Side-chain swaps in a minibinder against a gammaproteobacterial acyl-CoA dehydrogenase

The target was an acyl-CoA dehydrogenase from Gammaproteobacteria, possibly a single domain of it. Its site spanned strands and loops, where valine, isoleucine and methionine side chains lay among arginines and neutral polar residues.

Target sequence: MNRKLLALLMTAITLPVAAEQYVKPGAVLTLHPGKGNAEFNINASTGDGSGVCNMEGTAQQIAAGESQKRRWVWNDNTSQCVAVVSELKNGKASVMTRGCEGYCGISAAGTMDGLFNKQ

Starting sequence of the 93-residue minibinder: DEEDDEELEEFYEEQLAKNGGLGGFYLAAAGLLERFRAAPSARARQRVRRVFLRVVARAADKFADDEEFWRMVMGFIALFNLEEREARRREQQ

All structures and binding changes came from computational predictions of each variant's interface, not from measurements.

The binder initially used its third helix to contact target Q60, I62, R71 and V73, and its fourth to contact target S79, Q80, V82, M96 and R98. Each mutant carried one swap in the incumbent, the best binder design up to that point, and was compared with it.

N81D, in the fourth helix, was predicted to diminish binding. The asparagine had hydrogen-bonded to the backbone of target S79, and the mutant could not be placed reliably on the target. Losing the amide donor or adding a negative charge may have been responsible.

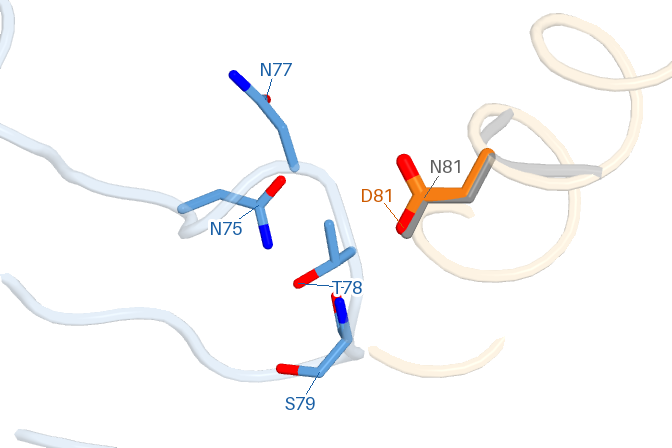
N81D laid onto the earlier design's pose near target N75, N77, T78 and S79, with the old side chain gray, the new one orange and target residues blue. These views use one predicted model apiece and draw its polar contacts as dashes; the text goes by what most predictions agree on, which may be fewer bonds.

D61N, in the third helix, was expected to reduce affinity. The aspartate had formed a salt bridge with target R71, whereas the mutant's binding mode was uncertain. Asparagine is similar in size but neutral, which suggested that the charge mattered.

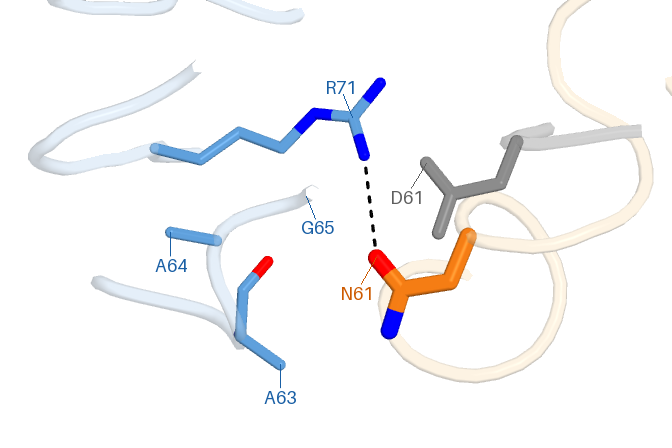
D61N beside target A63, G65 and R71.

M74H, in the fourth helix, was predicted to boost binding, and this mutant became the incumbent. Histidine kept methionine's packing and backbone hydrogen bond with target Q80, added a hydrogen bond to that residue's backbone and leaned on target R98. A polar ring plausibly suited this polar edge. Elsewhere, binder D65 gained a salt bridge with target R98 and binder A57 shifted from target I62 to V73, while binder A78 and N81 lost contacts.

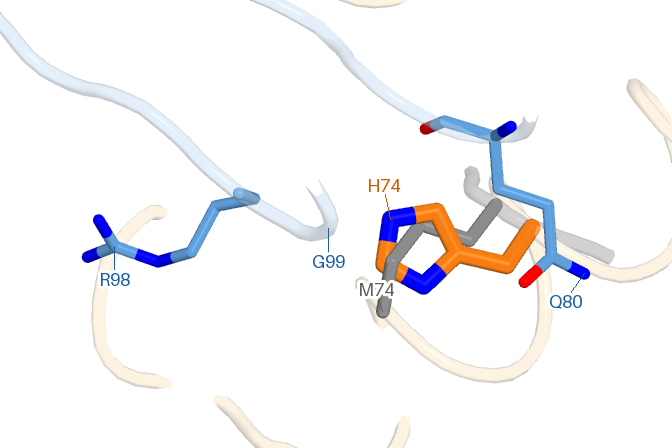
M74H with target Q80, R98 and G99.

The W70F mutant was expected to be a much weaker binder. From the fourth helix, tryptophan had rested against target V82, M96 and R98, and phenylalanine yielded no dependable complex. The smaller ring probably could not span that surface.

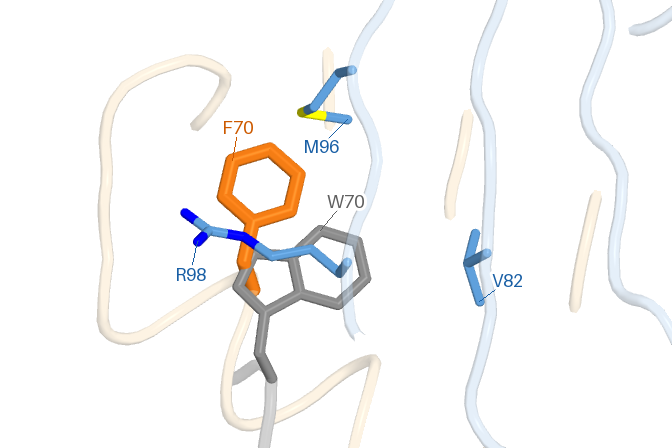
W70F facing target V82, M96 and R98.

A57G, in the third helix, was expected to enhance affinity greatly and was carried forward. Alanine had pressed against target V73, while glycine only grazed target I62, R71 and V73. Binder R49 gained a hydrogen bond to target N75, and binder R58 met target A63. Removing the methyl group may have let the helix settle more favorably, outweighing glycine's usual cost to helix stability.

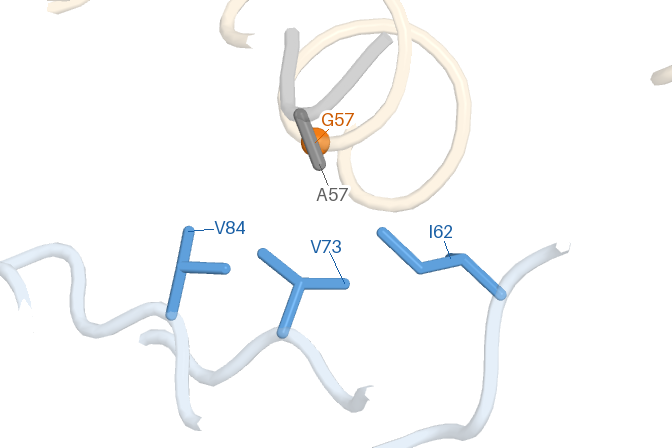
A57G near target I62, V73 and V84.

Reduced affinity was expected for R54I, in the third helix. Isoleucine preserved arginine's packing against target I62 but lacked its hydrogen bond to the backbone of target Q61, so nonpolar contact alone appeared to be an incomplete substitute.

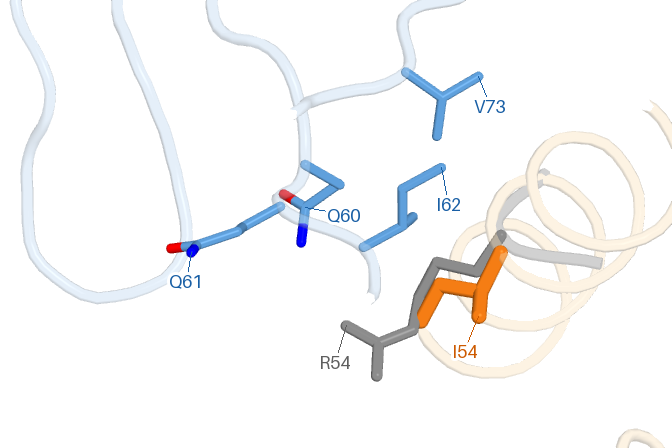
R54I alongside target Q60, Q61, I62 and V73.

R50H, one turn earlier, was predicted to diminish binding. Arginine had lain against target Q60, which the shorter histidine scarcely reached, suggesting that length was useful here. Binder R49 also lost its hydrogen bond to target N75, and binder H74 its packing against target R98.

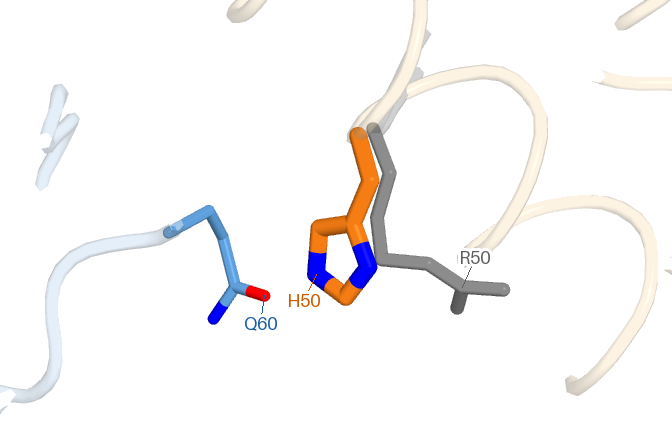
R50H next to target Q60.

L53Q was expected to reduce affinity sharply. This third-helix leucine had covered target V73, W74 and N75. Glutamine stayed against target N75 and hydrogen-bonded to its backbone and to target N77. Binder G57 gained a backbone hydrogen bond to target R71, but binder D65 lost its salt bridge. The new polar bonds apparently did not repay the loss of hydrophobic packing.

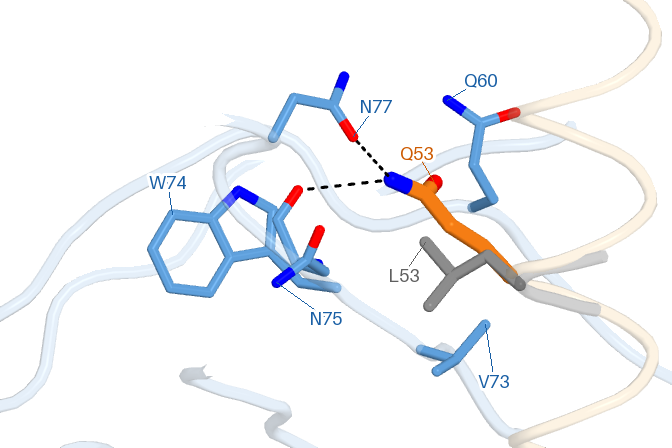
L53Q among target Q60, V73, W74, N75 and N77.

A weaker binder was expected from D61Y. Tyrosine lay against target G65 and R71 in place of the salt bridge to R71, and the bridge from binder D65 to target R98 also disappeared. As with D61N, the result pointed to a preference for negative charge here.

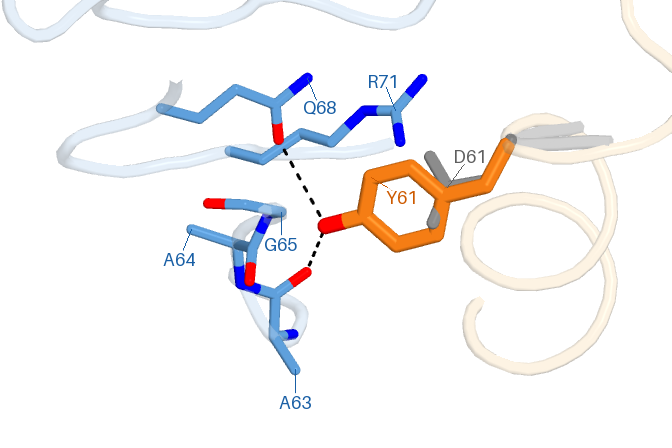
D61Y near target G65, Q68 and R71.

N81Y was predicted to diminish binding substantially. In the incumbent, the asparagine only brushed target N77, T78 and S79, and tyrosine retained just a faint contact with N77. Such light contacts did not explain the size of the loss.

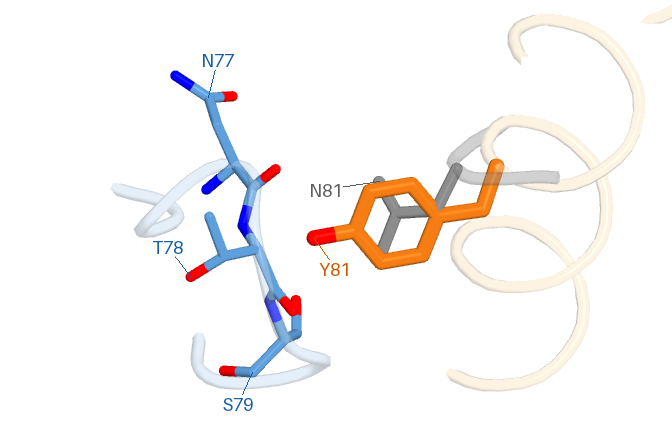
N81Y beside target N77, T78 and S79.

F52R, in the third helix, was expected to give a far weaker binder. Phenylalanine had made no consistent target contact, whereas arginine hydrogen-bonded to target N75. Binder R49 lost its own bond to that residue and binder D65 its salt bridge, although binder G57 and D61 gained contacts with target R71. The arginine may have displaced R49, or the phenylalanine may have supported the binder's fold.

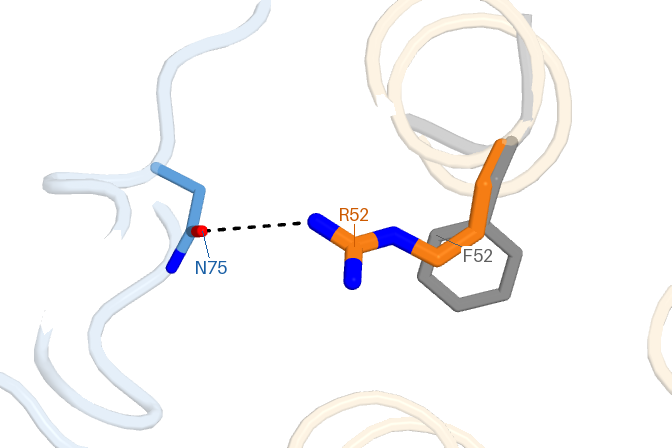
F52R with target N75.

A large reduction in affinity was expected for R49H, in the third helix. Arginine had hydrogen-bonded to target N75 and N77, while histidine made only glancing contact with them, probably because it was too short.

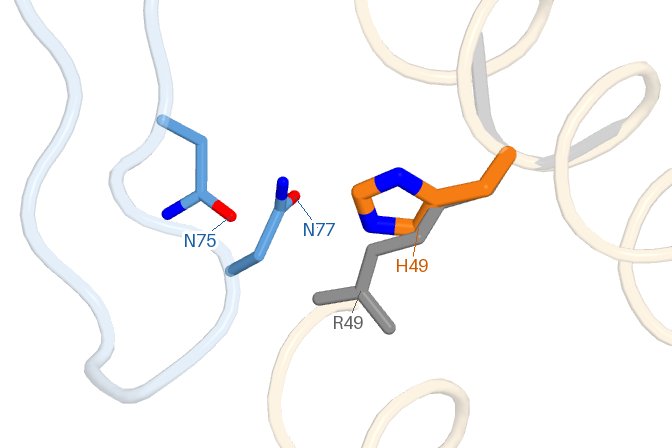
R49H facing target N75 and N77.

I77M, in the fourth helix, was predicted to diminish binding. Isoleucine had contacted target Q80, and methionine extended this to target N75 and V82. However, binder R49 lost its hydrogen bonds to target N75 and N77, so the added packing may have come at the expense of polar contacts.

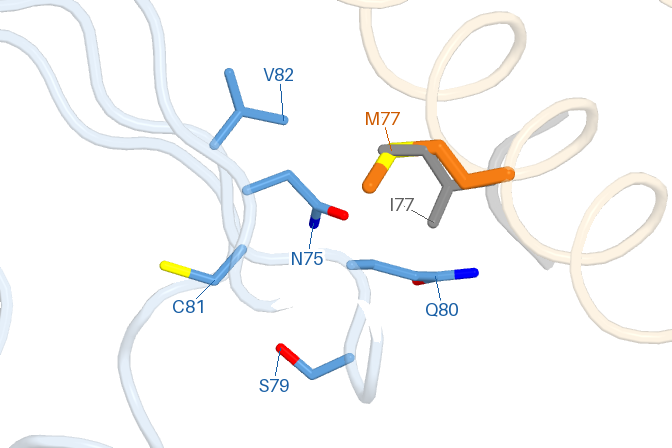
I77M among target N75, Q80 and V82.

The R49A mutant was expected to be a much weaker binder. Alanine removed the group that had bonded to target N75 and N77, and the binder's placement became uncertain. Together with R49H, this suggested a need for a long polar side chain.

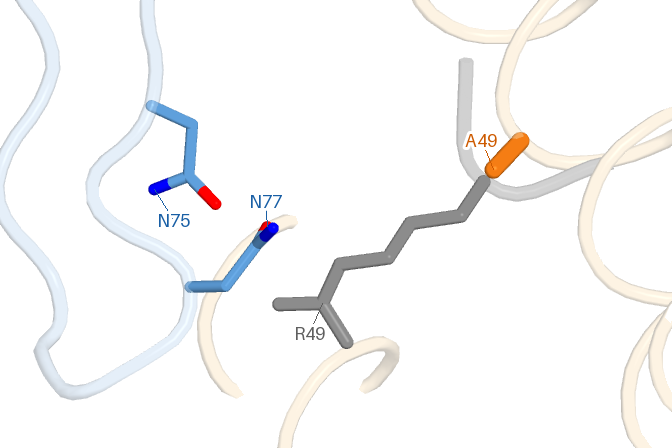
R49A near target N75 and N77.

H74M, which restored the starting residue, was expected to reduce affinity greatly. Methionine kept the backbone hydrogen bond to target Q80 and the packing against target Q80 and R98, but histidine's additional bond to the Q80 backbone vanished. So did the hydrogen bonds of binder R49 and the contact of binder L53 with target W74. Swaps in both directions thus favored histidine.

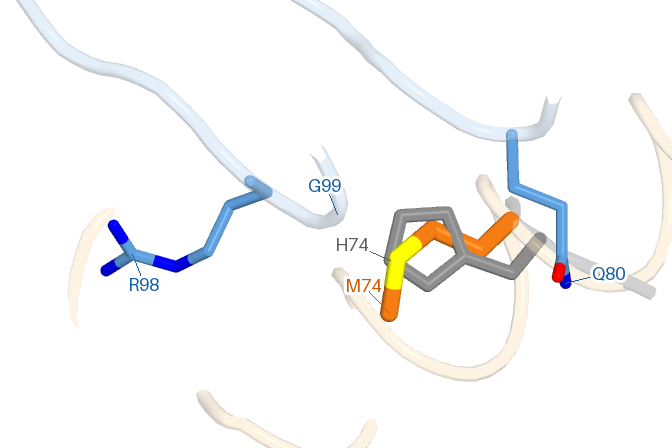
H74M beside target Q80, R98 and G99.

A64L, in the loop between the two contacting helices, was predicted to diminish binding. Both alanine and leucine touched target M96 and hydrogen-bonded through their backbone to target R98, leaving the result unexplained by contacts.

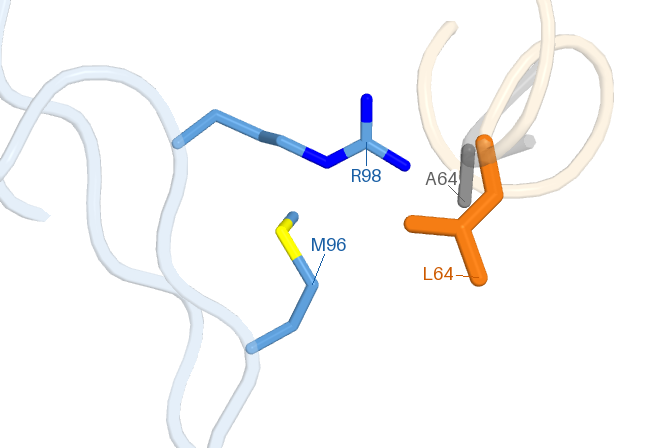
A64L with target M96 and R98.

Much lower affinity was expected for W70Q. Replacing the indole that had covered target V82, M96 and R98 left no trustworthy binding mode. Since neither glutamine nor phenylalanine could substitute, a broad aromatic surface seemed important.

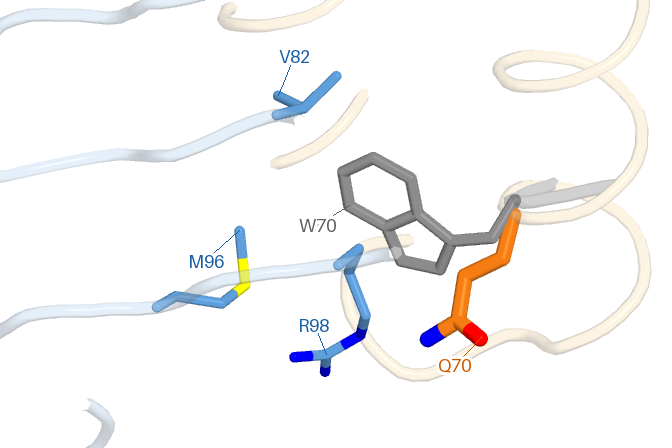
W70Q laid onto the earlier design's pose near target V82, M96 and R98.

A60L, in the third helix, was predicted to boost binding and was retained. Alanine had only skimmed target M96, whereas leucine sat against target V84, probably filling spare hydrophobic space. Binder R50 gained a backbone hydrogen bond to target Q60, binder H74 bonded to the backbone of target R98, and binder A78 regained contact with target Q80. In exchange, binder R49 lost its hydrogen bonds and binder L53 no longer met target W74.

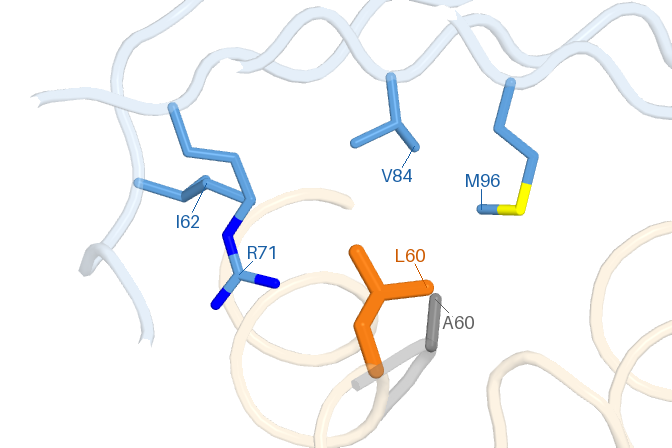
A60L among target I62, R71, V84 and M96.

G20D was expected to leave affinity about the same, and the incumbent stayed. Neither residue at this loop position contacted the target consistently, which fitted the lack of effect.

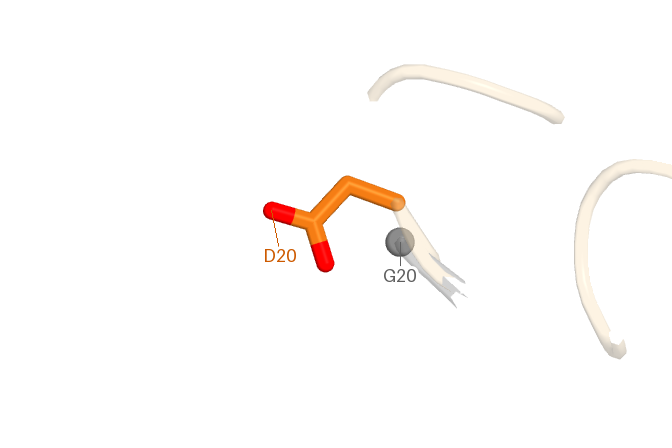
G20D, with no target residue close enough to be drawn.

The best design overall combined A57G, A60L and M74H. Its interface was predicted with confidence, and it was expected to be a far stronger binder than the starting design.

Final sequence: DEEDDEELEEFYEEQLAKNGGLGGFYLAAAGLLERFRAAPSARARQRVRRVFLRVVGRALDKFADDEEFWRMVHGFIALFNLEEREARRREQQ

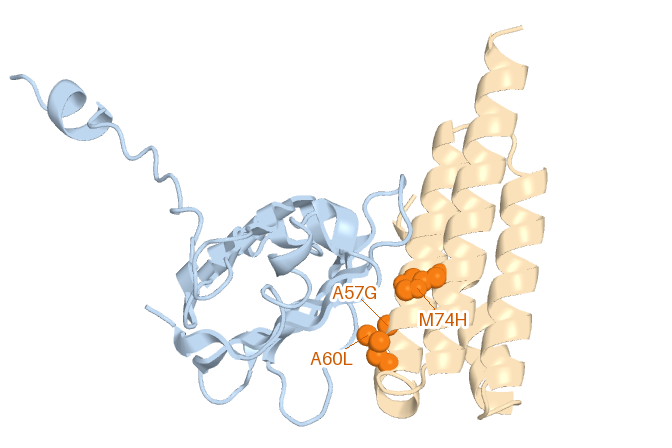
The whole final complex, with the target pale blue, the binder pale orange and side chains that differ from the start as orange spheres.

Overall, the predictions favored a closely fitted hydrophobic center: tryptophan at binder position 70 over target V82, M96 and R98, leucine at 53 against target V73, and leucine at 60 against target V84, with glycine preferred to alanine at 57. Around it, they favored a negative charge at binder position 61 for target R71 and histidine at 74 for the backbone of target Q80 and R98. Binder E67 also paired with target R98, though it was never varied. Arginine was preferred at binder positions 49, 50 and 54, even though R49 ultimately only rested against target N77. Asparagine was preferred at binder position 81, beside target T78 and S79.

The predictions disfavored shrinking binder W70, R49 or R50, neutralizing binder D61, making binder L53 polar and replacing binder F52 with arginine. They also disfavored leucine at binder position 64 and methionine at 77. New contacts were no guarantee of better predicted binding, particularly when existing packing, hydrogen bonds or salt bridges were lost along the way.